Student: A leucine in one of the target's loops lies where both helices of this 80-residue minibinder reach it. The target is an HNH homing endonuclease from unclassified Caudoviricetes.

Target sequence: MEIDMIDYKPWELYPHIWKTEAQFWTWLRGSLRRSVWEKYPVKLEFKNEAVSLPPEGYTGRAKSGAICALSGVWEGKSKMEVDHIEGNVSLKSWEDVLPFILHMVATKENMQLVTNPAHKIKSHAEKQGLTYEEADVDKAAIAWLKEHKGVDKQKRLMLKMGIDEDLLVNSKTRRMALTDHLRTQMYPNQTNVQTML

Starting binder: MREEQRLFQRLAAALARAMVELAREEGVRFTNEQYSNAVQFARAAARGGRVRLSPEERRLYRRLAERAGLPPEAFRALED

Predicted structure:
Amino acid sequence: MEIDMIDYKPWELYPHIWKTEAQFWTWLRGSLRRSVWEKYPVKLEFKNEAVSLPPEGYTGRAKSGAICALSGVWEGKSKMEVDHIEGNVSLKSWEDVLPFILHMVATKENMQLVTNPAHKIKSHAEKQGLTYEEADVDKAAIAWLKEHKGVDKQKRLMLKMGIDEDLLVNSKTRRMALTDHLRTQMYPNQTNVQTML
Amino acid sequence: MREEQRLFQRLAAALARAMVELAREEGVRFTNEQYSNAVQFARAAARGGRVRLSPEERRLYRRLAERAGLPPEAFRALED
């Protein structure tokens, strides 16, 4: 059965409520997420099934928690979010509504538990077309540049890091060198021996 | 890249779930390092890479992979 498209434009009929089309879809998207996704019983079951006792040697205060699927770090249950493995579906037209709702009633195969920081890294990765590790390093580089303003200061600090002086002459090569340095520190060679050919 | 990242996330989520279930059923507690290593294994398996594992670790991950019904990529990563 084919369903006719609805030509109803609420932002045109009630412009005092929604000033723009985008405001309407933002409102609808938020409403559906709060009423469907936040209360989705299968999501709640998924989270409860993932709960475990603290790992051996745990020194924190949490009595129960879960493993972040992206980092492998065990954290208390209150620090965990259920995330879609496959990203968000667009909601910008009436045609998008059914796919959007089906996305919200996801199967457990499309769910994972992550911490909020890990979720933000994944979101950055999706926006930039990066892997998780690349996004993690990129966000660290952005934060580093924000913390250390001024080219002369940045060059001095990068020299202390052991970065080749020849790489510091150009802003593009400086950024690449900083990124490579941070990658080496955040994802060290010991992982390569355990996970590489 | 998108397919590799997708596979990694599915493997990691499935392994984490299997570890929790096994721990509950057998009354064992995994270490934080064991949880972290499972995520790293999932990452390597999704890349089609090999993982250097002790015989004990290989036995554990094979059990987890079988329990979780993981795809062939995980079992290939255990070969070696």

How do they fit together?

Tutor: That leucine is target L70, and binder F8 and Q9 rest against it. Binder arginines pair with target E86 and E133, while the loop between the helices follows target P54 to E56. All structures and binding outcomes here are computed, so treat them as plausible guesses rather than measurements. Each step alters the baseline, meaning the best design so far.

Student: What would you expect from S36L?

Tutor: Expect weaker binding, likely. Binder S36, in the second helix, only grazes target G72. With leucine, the binder has no reliable predicted placement. A branched, oily side chain may suit this loop poorly, though that is an inference.

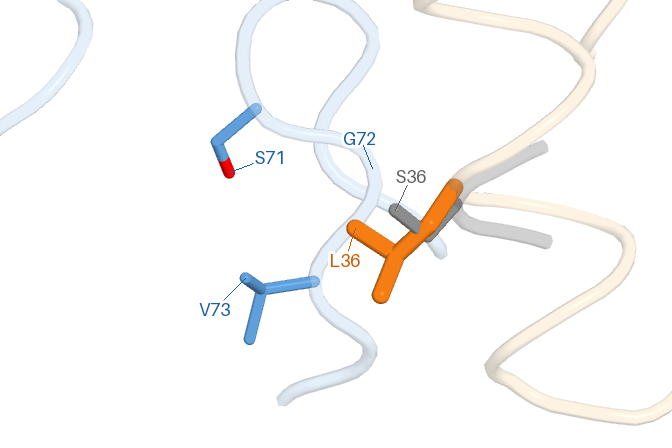
S36L beside target S71, G72 and V73, with the old side chain gray, the new one orange and target residues blue. Throughout, dashed lines are the polar contacts of just the one model drawn; some don't hold up in repeat predictions, and the text doesn't count them.

Student: Describe what R43Q does to predicted affinity.

Tutor: Predicted affinity falls. Binder R43, in the second helix, forms a salt bridge with target E133 and a hydrogen bond to the backbone of target L70. Glutamine is shorter and neutral, so it probably cannot do both jobs, and the docking becomes uncertain.

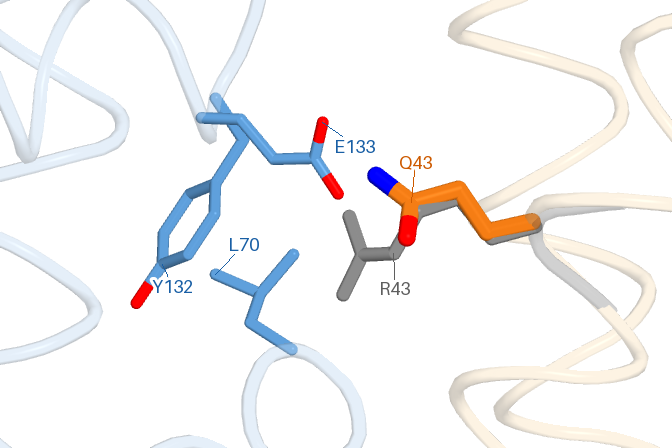
R43Q laid onto the earlier design's pose, with target L70, Y132 and E133.

Student: Where does V39M stand relative to the baseline?

Tutor: Level with it, as predicted. In the second helix, valine rests on target S71 and G72. Methionine reaches target A69 instead, while binder Q9 loses its packing against target L70. That looks like an even trade, and valine stays.

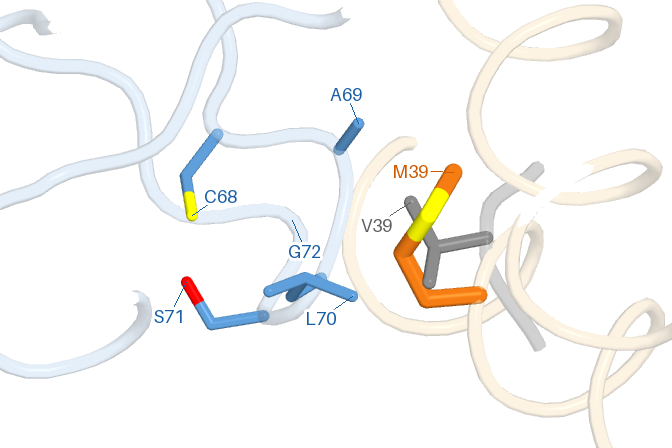
V39M with target C68 through G72.

Student: Is R6Q something I'd regret ordering?

Tutor: Not really; predicted binding is about unchanged. This first-helix position loses its salt bridge to target E86, but glutamine still leans on that residue. The charge seems dispensable, perhaps because binder R10 also pairs with that glutamate. The baseline keeps R6.

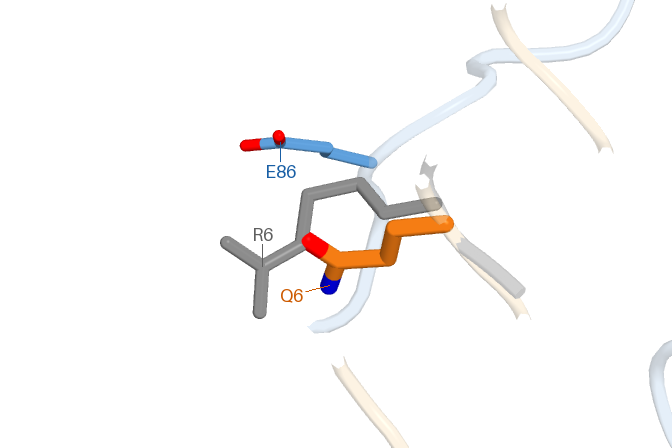
R6Q with target E86.

Student: What outcome would you anticipate for T31L?

Tutor: A predicted decline. Binder T31, in the connecting loop, lies against target E56, and leucine leaves no trustworthy arrangement of the complex. A small polar residue may suit this acidic neighbor better, or help start the next helix.

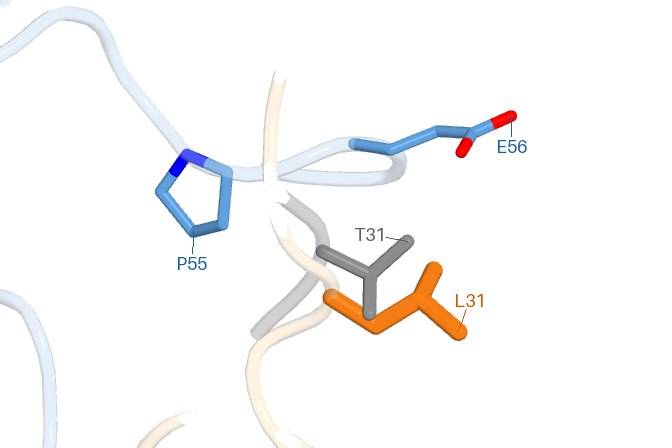
T31L near target P55 and E56.

Student: Does R52Q weaken the interaction?

Tutor: No, the modelled interaction is essentially unaffected. This binder loop residue brushes target V193 and Q194 as arginine, and target N192 as glutamine. Such glancing contacts probably contribute little, and R52 remains.

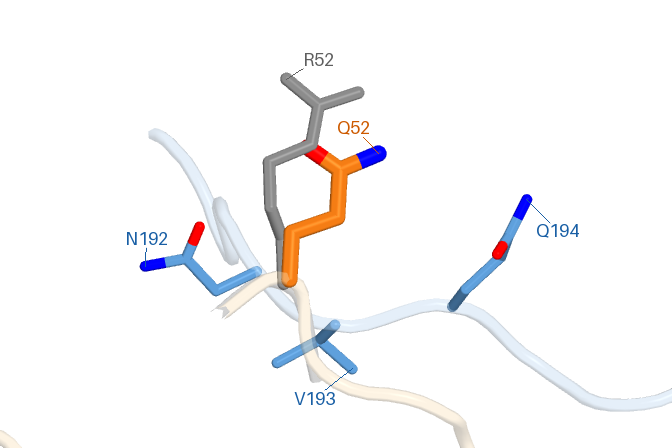
R52Q near target N192, V193 and Q194.

Student: What would you expect from R47K?

Tutor: Expect roughly unchanged binding. Lysine preserves the salt bridge from the second helix to target E133, suggesting that either positive side chain serves. The baseline stays as it is.

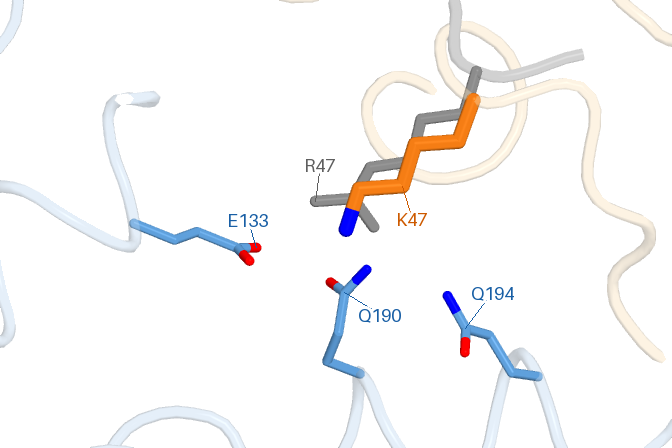
R47K with target E133, Q190 and Q194.

Student: Describe the effect of F30L on predicted affinity.

Tutor: Predicted affinity holds steady. This binder loop residue hydrogen-bonds to target E56 backbone to backbone, which leucine does too. Binder Y35 picks up packing against target W74 without evident benefit, so the change is left behind.

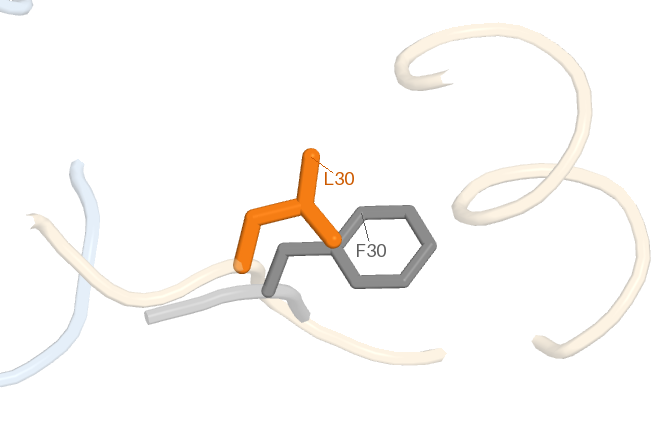
F30L, with no target residue close enough to be drawn.

Student: Where does S36R stand against the baseline?

Tutor: Ahead of it in predicted binding. Arginine settles against target G72, which serine only skims, and binder E57 gains contact with target L197. Since leucine fares worse here, bulk alone seems insufficient; a flexible chain with a charged tip may fit better. S36R is carried forward.

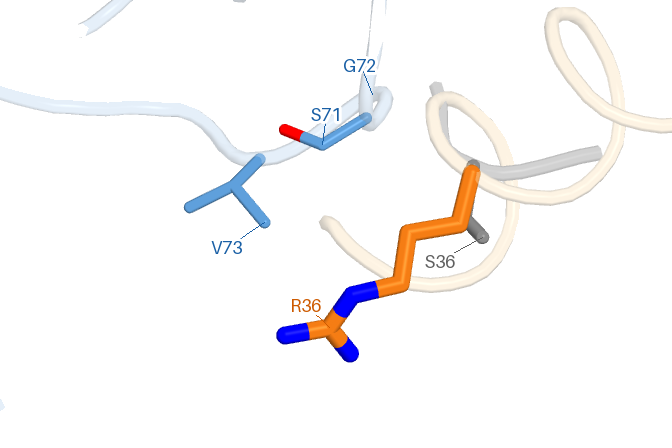
S36R beside target S71, G72 and V73.

Student: Would I regret ordering N32E?

Tutor: No, it improves predicted binding. Early in the second helix, the baseline's N32 rests on target P55 and hydrogen-bonds to the backbone of target W74. Glutamate keeps the proline contact but loses that bond. Binder Y35 now meets target W74, while binder E57 leaves target L197. This mixed exchange doesn't clearly explain the gain, but N32E joins the baseline.

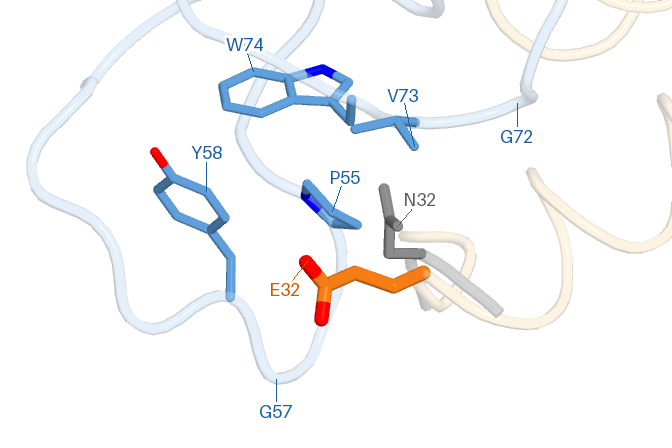
N32E with target P55, G57, Y58 and W74 among its neighbors.

Student: What would you anticipate from Q9F+A13G+R50L?

Tutor: A large predicted decline, with no dependable binding arrangement. Binder Q9, in the first helix, nestles among target L70, I85 and K122 and hydrogen-bonds to the I85 backbone. Binder A13 lightly touches target A69, I85, M111 and Q112, and binder loop residue R50 grazes target V193. Phenylalanine's side chain cannot make glutamine's bond, glycine can loosen a helix, and leucine removes a charge. Any could contribute, and none is kept.

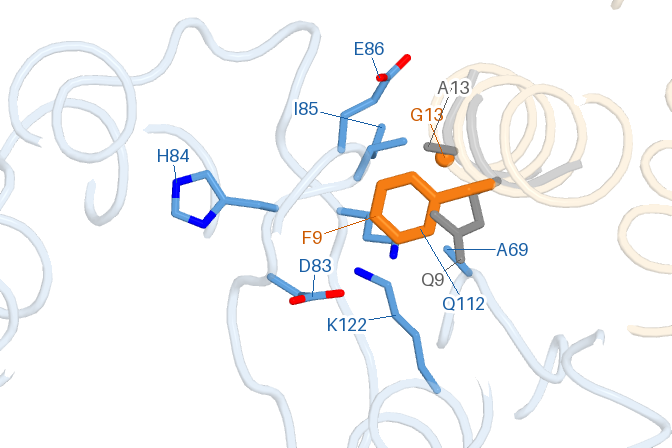
Q9F+A13G laid onto the earlier design's pose, with target residues including A69, I85, Q112 and K122.

Student: Does L7E+F30Y+Q40H weaken the interaction?

Tutor: No, the modelled interaction tightens. Binder position 7, in the first helix, has no consistent target contact before or after. Binder Y30 retains the backbone bond to target E56, and H40, in the second helix, just reaches target Q190 where glutamine has no steady partner.

Elsewhere, binder Q5, F8 and V39 gain packing against target T131, Y132 and L70, respectively. Binder A16, Y35 and V39 lose it against target I67, W74 and G72. The binder may be seating itself differently, but no single change can take the credit. All three go forward.

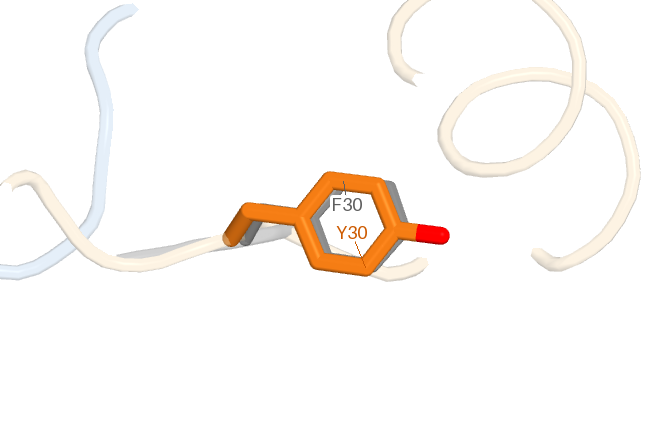
F30Y, with no target residue near enough to be drawn.

Student: What would you expect from R2Q?

Tutor: Expect about the same binding. Binder R2, at the start of the first helix, forms a salt bridge with target E134, whereas glutamine finds no lasting partner. An ion pair at a helix tip may be worth little when water competes for both charges. R2 stays.

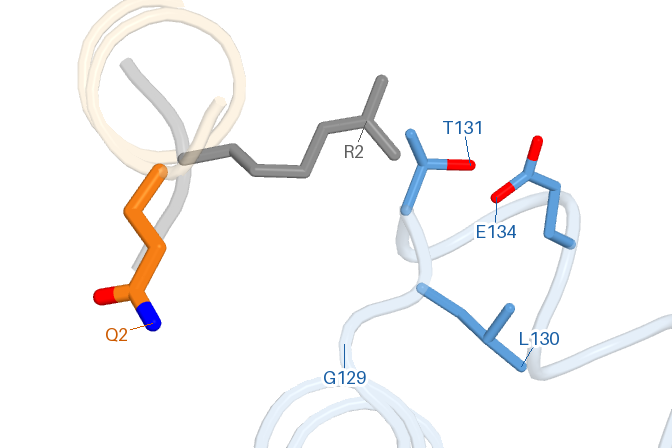
R2Q near target G129, L130, T131 and E134.

Student: Describe how predicted affinity responds to Y30F+E32L+R47E.

Tutor: Predicted affinity falls. Binder F30 keeps the backbone bond to target E56. Binder L32 still lies on target P55, adding contact with target G57 and a backbone bond to target E56. Binder Q9 gains a hydrogen bond to target K122, while Q5 loses packing against target Y132. Binder position 47 loses both its salt bridge to target E133 and its contact with target V193.

Repulsion between binder E47 and target E133 is a plausible cause, but the step also replaces the previously favorable E32, so the effects cannot be separated. The baseline stands.

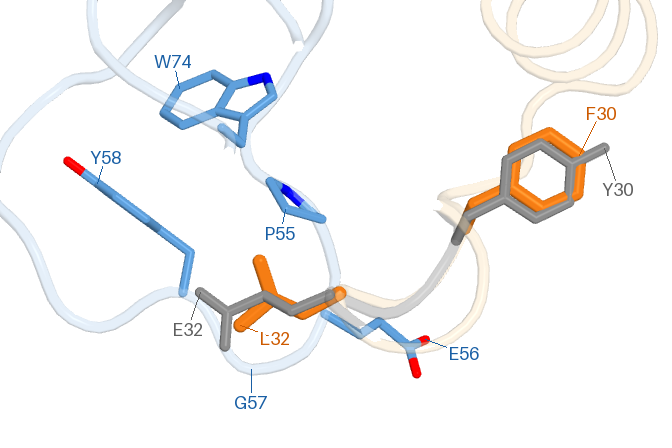
E32L+Y30F with target P55, E56, G57, Y58 and W74.

Student: Where does V20R stand relative to the baseline?

Tutor: Ahead, by prediction, and it is kept. In the first helix, valine contacts target S52, whereas arginine lies against target A50. Binder E4 gains packing with target T131, and binder A13 with target I85 and Q112, while binder Q9 loses it with target L70. Arginine's long stem may supply packing while its charge complements nearby target E49, though no salt bridge is modelled there.

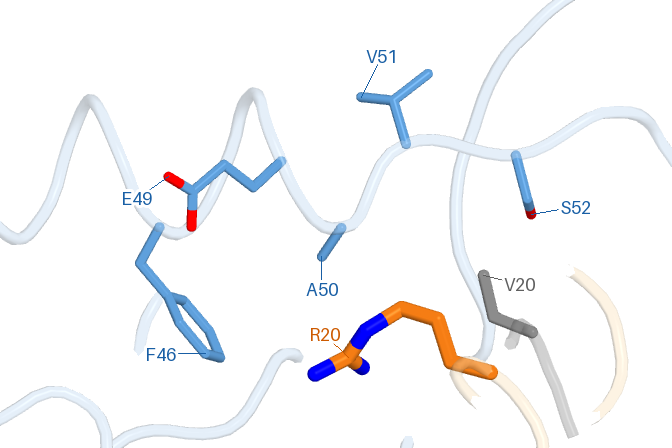
V20R with target F46, E49, A50, V51 and S52.

Student: Which design comes out best overall?

Tutor: The one carrying L7E+V20R+F30Y+N32E+S36R+Q40H. It is predicted to be far better than the start, with a confidently modelled interface.

Its sequence: MREEQREFQRLAAALARAMRELAREEGVRYTEEQYRNAVHFARAAARGGRVRLSPEERRLYRRLAERAGLPPEAFRALED

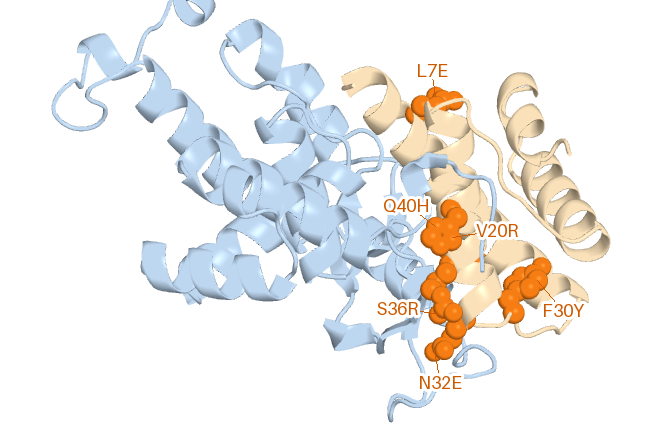
The whole final complex, with the target pale blue, the binder pale orange and side chains that differ from the start as orange spheres.

Student: So what does this target want from a binder?

Tutor: The predictions favor nonpolar packing around the target's L70 loop, flanked by polar contacts. Binder F8 supplies an aromatic ring against target L70 and Y132, Y35 covers target P55, I67 and G72, and V39 sits on target L70 and S71. Nearby, polar binder Q9 bonds to the backbone of target I85, and little A13 fits against target I85 and Q112.

They also favor long, positive side chains. Binder R6 and R10 pair with target E86, although glutamine is tolerated at 6, and either arginine or lysine at 47 pairs with target E133. Binder R17, R24 and R29 bond to the target's backbone, though no step probes them. Arginines at 20 and 36 each help, but so does glutamate at 32, so charge preference appears local. Binder position 30 holds target E56 through its backbone and accepts several side chains.

The predictions argue against leucine at binder 31 or 36, and against glutamine at 43, even though R43 is not among the final design's main contacts. They also disfavor Y30F+E32L+R47E and especially Q9F+A13G+R50L, warnings that apply to each combination as a whole.